# Editing a nanobody against 6-O-methylguanine-DNA methyltransferase

The starting design is a 125-residue nanobody (VHH) that sits against helices and nearby loops of 6-O-methylguanine-DNA methyltransferase from Debaryomycetaceae. All structures and binding outcomes here are computed predictions, not measurements.

Target sequence: MRLTDESKAFHFGVYSIVFQIPYGKVTSYGHIAYLLNKPQNSRQVGSSLKHCSFIISQLNENLDPSNSDWLNVNELPWWRVVSSSGKISPREANGQYIQRDKLLQENVAVSEGHMVDMDEYGWFPEDINY

Starting binder: QVQLVETGGGLVQAGGSLRLSCAASGRNSSRYPMAWFRQAPGTEREFVALILRPSFALYADSVKGRFVISRDNDKNMAYLQMNSLKSEDTAIYYCGAAKRFTVDLSGMEDVVAYWGQGTQVTVSS

A model of the two together, with the target as the first chain:
Amino acid sequence: MRLTDESKAFHFGVYSIVFQIPYGKVTSYGHIAYLLNKPQNSRQVGSSLKHCSFIISQLNENLDPSNSDWLNVNELPWWRVVSSSGKISPREANGQYIQRDKLLQENVAVSEGHMVDMDEYGWFPEDINY
Amino acid sequence: QVQLVETGGGLVQAGGSLRLSCAASGRNSSRYPMAWFRQAPGTEREFVALILRPSFALYADSVKGRFVISRDNDKNMAYLQMNSLKSEDTAIYYCGAAKRFTVDLSGMEDVVAYWGQGTQVTVSS
Repeated sequence: MRLTDESKAFHFGVYSIVFQIPYGKVTSYGHIAYLLNKPQNSRQVGSSLKHCSFIISQLNENLDPSNSDWLNVNELPWWRVVSSSGKISPREANGQYIQRDKLLQENVAVSEGHMVDMDEYGWFPEDINY
Repeated sequence: QVQLVETGGGLVQAGGSLRLSCAASGRNSSRYPMAWFRQAPGTEREFVALILRPSFALYADSVKGRFVISRDNDKNMAYLQMNSLKSEDTAIYYCGAAKRFTVDLSGMEDVVAYWGQGTQVTVSS
């Protein structure tokens, strides 16, 4: 299924923001939506990250890795995005535990209830560069 | 600070073509999404086109298929190629540099941080 131009721009915006989340920090789906000036679209941010491998393959269509618009899905720090409360989303195929392990590798504490302290680890800029 | 200067406006016959240029200068000028807006007399300024990267452009429905936005980051230039021009395309065209990306076209103007002075495009019938 091909993405529309508007859908491609939205997803590119999501990934551009996610690439800028600092090591050892997290942000929320809602804050990403806020930065895109689409504050009611946090679910669409979640969907973008859930399907990032497929979507990035579509965004990269007809691009080679040397193109500045080419996105390296293997470097996308999707694990740095959690809910506004700090909860790590349930994922198929042990994805919740994969996200926890990646966060622990960055010294971001994750509780037994799969919660991150957003006061300590949260990243919530008002503006971002593209 | 980013400074923006538009060129290429003028008078053109309906059905004709015109190419607008926007020269950007200043620190990190190539890092901003670039957009074109237009304002006809008696109307609000409206979004025309946005470009993030050469492969990622967004258009207002009224210009899709007729206008093409592009950019050349090496020259710090953005362009708007306007084809099949109609009398309703008559407006002052503004180049803008946005600090934040949005796909909500009604909110795009609010995220523009730097504006050019505008260039007049007049389409005669």

Numbering is sequential along each chain, rather than by an antibody scheme. In CDR2, Leu52, Arg53 and Phe56 gather around the target's Phe12, while Arg53 and Ser55 engage its Asp69. CDR3 lays Phe101 and Val103 against the target's helices, and CDR1 reaches its terminal Asn129 and Tyr130. Each design is compared with the parent sequence, the best one so far.

## Design 1: p.Phe56Met and p.Arg100Ser

With p.Phe56Met and p.Arg100Ser, the binder is predicted to hold the target about as tightly. In CDR2, Met56 keeps the target's Phe12, exchanging Lys8 and Leu59 for Ala9. In CDR3, Ser100 hydrogen-bonds to the target's Asn37, where arginine met the Tyr34 backbone and Leu35. The new contacts may offset those lost. The parent sequence stays.

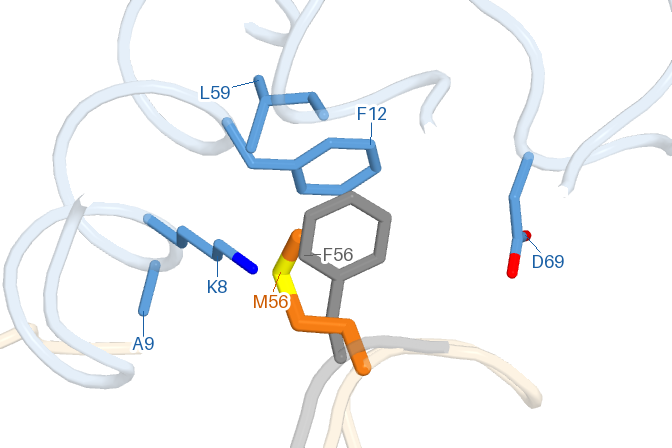
p.Phe56Met near the target's Ala9, Phe12 and Leu59, with the old side chain gray, the new one orange and target residues blue. Here and below, any dashes link polar atoms that lie close in one sampled model; the text goes by what most predictions agree on, which may be fewer bonds.

## Design 2: p.Arg100Leu and p.Phe101Tyr

Together, p.Arg100Leu and p.Phe101Tyr have no clear effect on predicted binding. Leu100 cannot make arginine's hydrogen bond and only grazes the target. Tyr101 loses the target's Ala9 but keeps Gly13, Leu36 and Tyr130, suggesting that either aromatic ring fits here. Neither edit is kept.

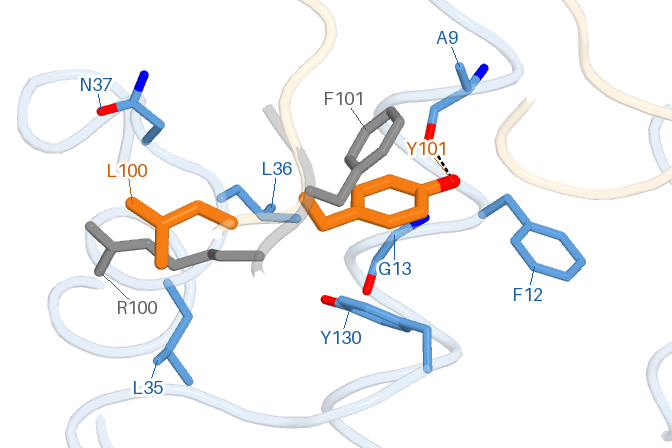
p.Arg100Leu and p.Phe101Tyr with the target's Gly13, Leu35, Leu36 and Tyr130.

## Design 3: p.Pro54Arg

The p.Pro54Arg variant, set against the parent sequence, is a stronger binder in the model. The contacts do not explain why: proline brushes the target's Asp69, arginine only brushes Asn67, Ser68 and Asp69, and the binder's Arg100 loses a hydrogen bond. Removing proline frees a backbone NH and may relax CDR2. The edit is carried forward.

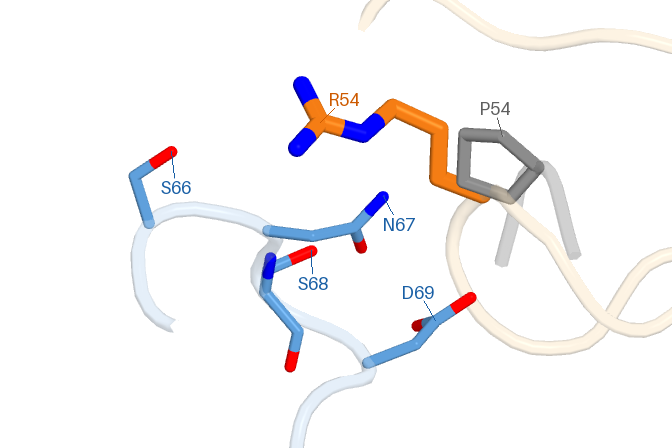
p.Pro54Arg beside the target's Asn67, Ser68 and Asp69.

## Design 4: p.Leu52Met

Variant p.Leu52Met behaves as a severely compromised binder in the prediction. Leu52 rests on the target's Phe12, but with methionine the model finds no reliable placement for the nanobody. A longer, more flexible side chain may support CDR2 less well against that ring. Leucine stays.

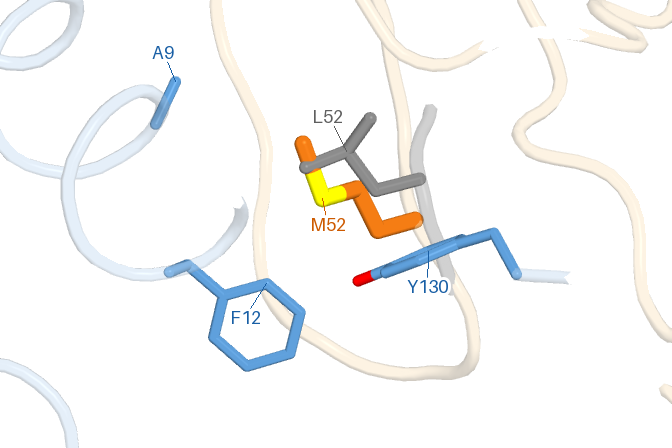
p.Leu52Met with the target's Ala9, Phe12 and Tyr130.

## Design 5: p.Ser30Gly and p.Ser55Gly

In the variant with p.Ser30Gly and p.Ser55Gly, the modelled association is far weaker than in the parent sequence. No dependable binding arrangement emerges. Ser30, in CDR1, has no lasting target contact, whereas Ser55 bonds to the target's Asp69 through both backbone and hydroxyl. Losing that hydroxyl is a plausible cause, though either glycine could loosen its loop. Both edits are dropped.

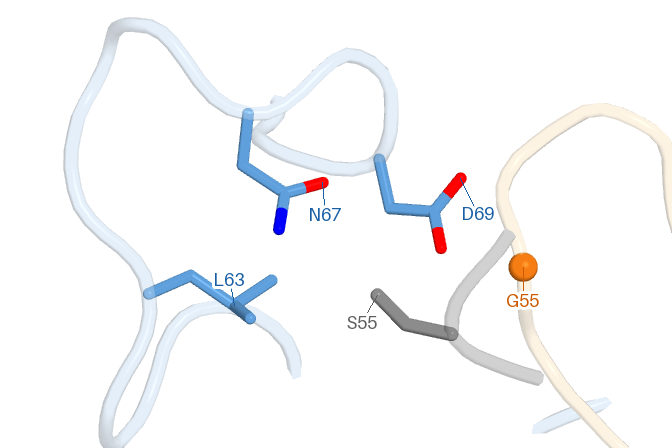
p.Ser55Gly, laid onto the parent sequence's pose, near the target's Leu63, Asn67 and Asp69.

## Design 6: p.Arg53Gly and p.Lys99Arg

Once p.Arg53Gly and p.Lys99Arg are made, the predicted interaction is strengthened. Gly53 gives up arginine's packing on the target's Phe12 and Tyr130 and its bond to the Ser68 backbone. In CDR3, where lysine hardly reached the target's Asp127, Arg99 lies against it and pairs backbone to backbone with Ile128. The binder's Arg100 also gains a salt bridge to Asp127, and its Asn28 meets Tyr130. A closer hold on the acidic tail may explain the gain, though the edits' shares are unknown. Both are carried forward.

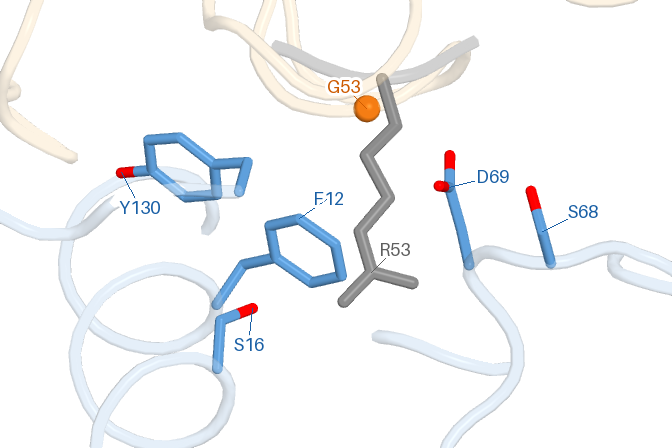
p.Arg53Gly with the target's Phe12, Ser68, Asp69 and Tyr130.

## Design 7: p.Ser55Ala

With p.Ser55Ala, the binder is expected to hold the target less tightly. Alanine keeps the backbone hydrogen bond to the target's Asp69 but loses serine's side-chain bond and packing. This single edit suggests that the hydroxyl matters as a donor to the carboxylate. Serine stays.

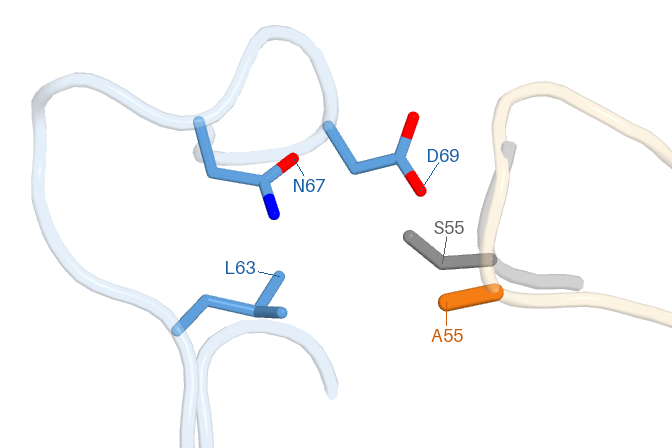
p.Ser55Ala near the target's Leu63, Asn67 and Asp69.

## Design 8: p.Leu58Pro

The edit p.Leu58Pro greatly weakens predicted binding. In CDR2, Leu58 spans the target's Asp5, Glu6 and Ala9, while proline reaches only Ala9. The binder's Asn28, Arg99 and Arg100 also lose contacts, so proline may distort the strand and shift the wider interface. The parent sequence stands.

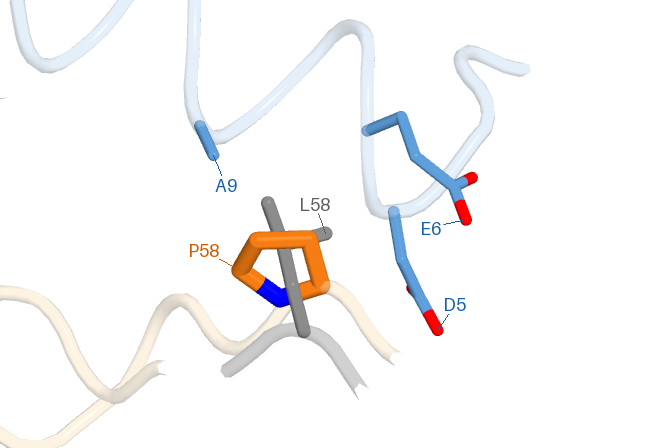
p.Leu58Pro against the target's Asp5, Glu6 and Ala9.

## Design 9: p.Arg54Thr

Set against the parent sequence, the p.Arg54Thr variant is computed to be a stronger binder. Arg54 by now bonds to the target's Asp69 through its backbone alone. Threonine keeps that bond and adds one from its side chain. A short hydroxyl donor seems better placed for this carboxylate than a long, charged chain. Thr54 is carried forward.

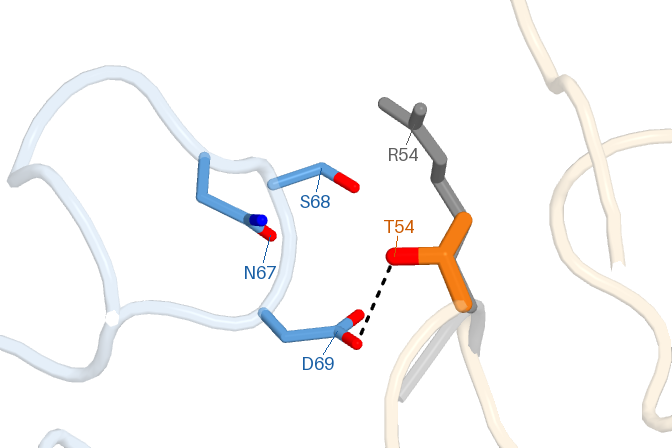
p.Arg54Thr beside the target's Asn67, Ser68 and Asp69.

## Design 10: p.Leu52Ile and p.Gly53Arg

The variant with p.Leu52Ile and p.Gly53Arg behaves as a poorer binder in the model. Ile52 keeps the target's Phe12 but trades Ala9 for Tyr130. Arg53 contacts the target's Phe12, Ser68, Asp69 and Tyr130, reaching much more than glycine does, while the binder's Tyr32 loses Tyr130. The added bulk may crowd CDR1, or isoleucine's branching may fit badly. Neither edit is kept.

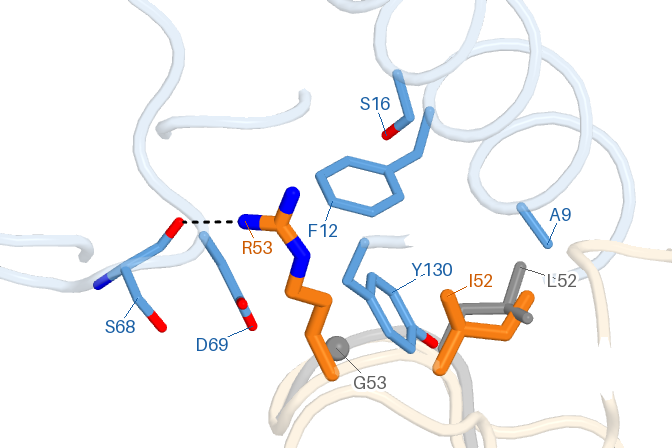
p.Leu52Ile and p.Gly53Arg with the target's Ala9, Phe12, Ser68, Asp69 and Tyr130.

## Design 11: p.Tyr32Lys

In the p.Tyr32Lys variant, the predicted association is about as strong as in the parent sequence. This CDR1 position exchanges ring packing on the target's Tyr130 for a hydrogen bond to Asn129, apparently an even trade. Tyrosine stays.

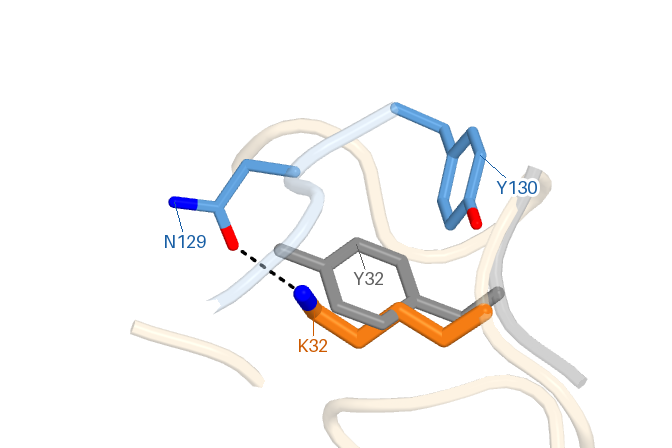
p.Tyr32Lys beside the target's Asn129 and Tyr130.

## Design 12: p.Thr102Ser

Once p.Thr102Ser is made, the modelled interaction is essentially preserved. Threonine hydrogen-bonds to the target's Leu36 backbone, and serine bonds to Asn37 instead. The binder's Lys64 also gains a salt bridge to the target's Glu6, without evident benefit. The parent sequence is unchanged.

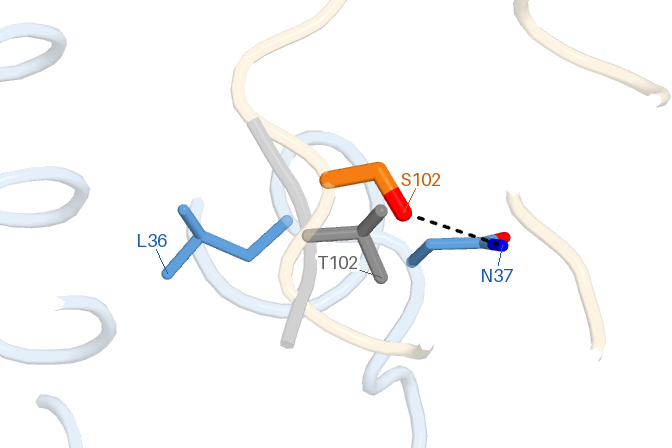
p.Thr102Ser beside the target's Leu36 and Asn37.

## Design 13: p.Asn28Thr and p.Thr102Leu

With p.Asn28Thr and p.Thr102Leu, the binder is predicted to grip the target more tightly. Thr28 still rests on the target's Tyr130 but loses asparagine's bond to its backbone. Leu102 has no hydroxyl, yet bonds to the target's Leu36 and Asn37 through its backbone and adds packing on Ala9, Phe10 and Lys38. The binder's Arg31 also gains the target's Phe12 and Ser68, and its Tyr32 bonds to Gln20. Added nonpolar contact or a resettled CDR1 could be responsible. Both edits are carried forward.

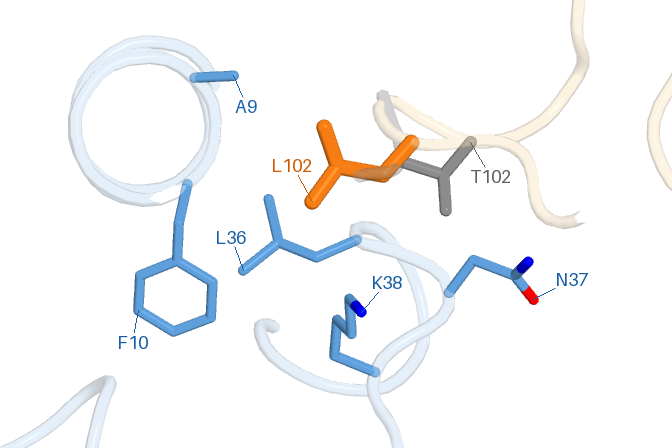
p.Thr102Leu with the target's Ala9, Phe10, Leu36, Asn37 and Lys38.

## Design 14: p.Ala98Pro

The edit p.Ala98Pro has no appreciable effect on computed binding. Near the base of CDR3, proline keeps alanine's backbone hydrogen bond to the target's Tyr130, so the loop seems to accommodate the ring. The binder's Phe101 and Leu102 pick up contacts with the target's Phe12 and Asn37, respectively. The parent sequence stays.

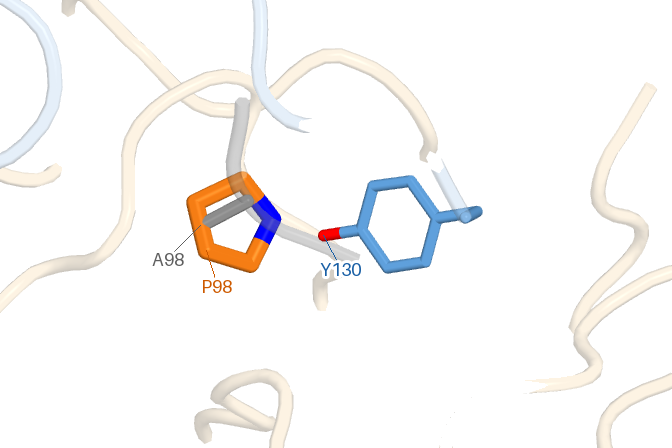
p.Ala98Pro beside the target's Tyr130.

## Design 15: p.Thr54Ser and p.Arg100Gln

The variant with p.Thr54Ser and p.Arg100Gln, set against the parent sequence, is a far weaker binder in the prediction. Ser54 retains threonine's bonds to the target's Asp69. Gln100 keeps the target's Tyr34 backbone and Leu35 but loses arginine's Asp127 salt bridge, Glu126 backbone bond and other contacts with Tyr34 and Asn37. The binder's Tyr32 also leaves the target's Gln20 and Asn129.

Losing arginine is the likelier cause, though it is not tested alone. Its replacement is tolerated in designs 1 and 2, where it has no salt bridge to lose. Both edits are dropped.

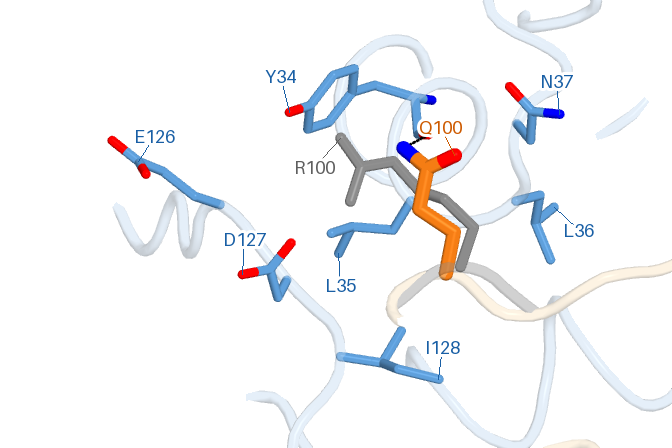
p.Arg100Gln with the target's Tyr34, Leu35, Asn37, Glu126 and Asp127.

## Design 16: p.Ser29Ala and p.Ala98Pro

The variant with p.Ser29Ala and p.Ala98Pro behaves as an improved binder in the model. Neither serine nor alanine at position 29 contacts the target steadily, and Pro98 keeps the backbone bond to its Tyr130. The binder's Leu102 gains packing on the target's Asn37, while Phe56 loses Asp69. These shifts do not explain the result. Since p.Ala98Pro alone makes little difference, Ala29 may help shape CDR1, by itself or together with the proline. Both edits are kept.

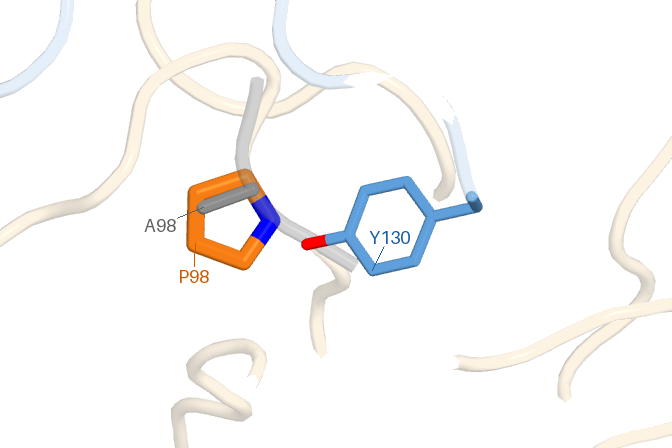
p.Ala98Pro with the target's Tyr130.

## The resulting binder

Design 16 is the best overall, with a confidently modelled interface and far better predicted binding than the start. It carries p.Asn28Thr, p.Ser29Ala, p.Arg53Gly, p.Pro54Thr, p.Ala98Pro, p.Lys99Arg and p.Thr102Leu.

Final binder: QVQLVETGGGLVQAGGSLRLSCAASGRTASRYPMAWFRQAPGTEREFVALILGTSFALYADSVKGRFVISRDNDKNMAYLQMNSLKSEDTAIYYCGAPRRFLVDLSGMEDVVAYWGQGTQVTVSS

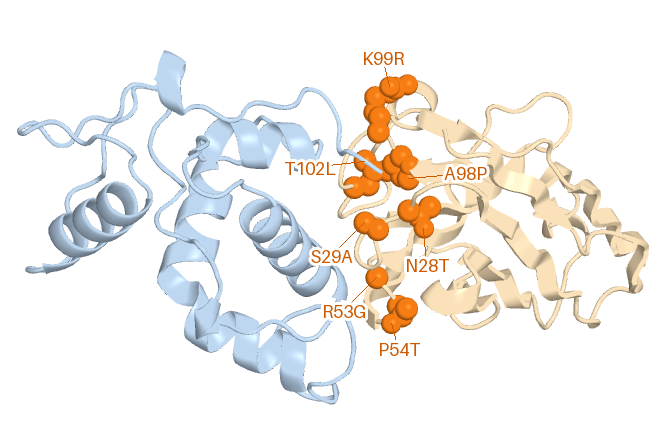
The whole final complex, with the target pale blue, the binder pale orange and side chains that differ from the start as orange spheres.

## What this target wants from a binder

The predictions favor short hydroxyl donors, Thr54 and Ser55, at the target's Asp69. Along its Asp5 to Phe12 helical face, they favor the hydrophobic Leu52, Phe56 and Leu58. An aromatic ring at 101 and nonpolar Leu102 and Val103 suit the surface between that helix and the target's Leu36 to Lys38, although Leu102's packing varies between models.

At the target's tail, the favored design brings Arg99 and Arg100 to Asp127 and pairs backbones with Ile128. Its Arg27, Tyr32, Pro33 and Pro98 surround the target's Tyr130. Gly53, Thr28 and Ala29 accompany predicted gains, but only in paired edits.

The predictions argue against methionine at 52, proline at 58, losing the hydroxyl at 55, and pairing Ile52 with Arg53. They also suggest keeping the charge at 100 once it engages the target's Asp127.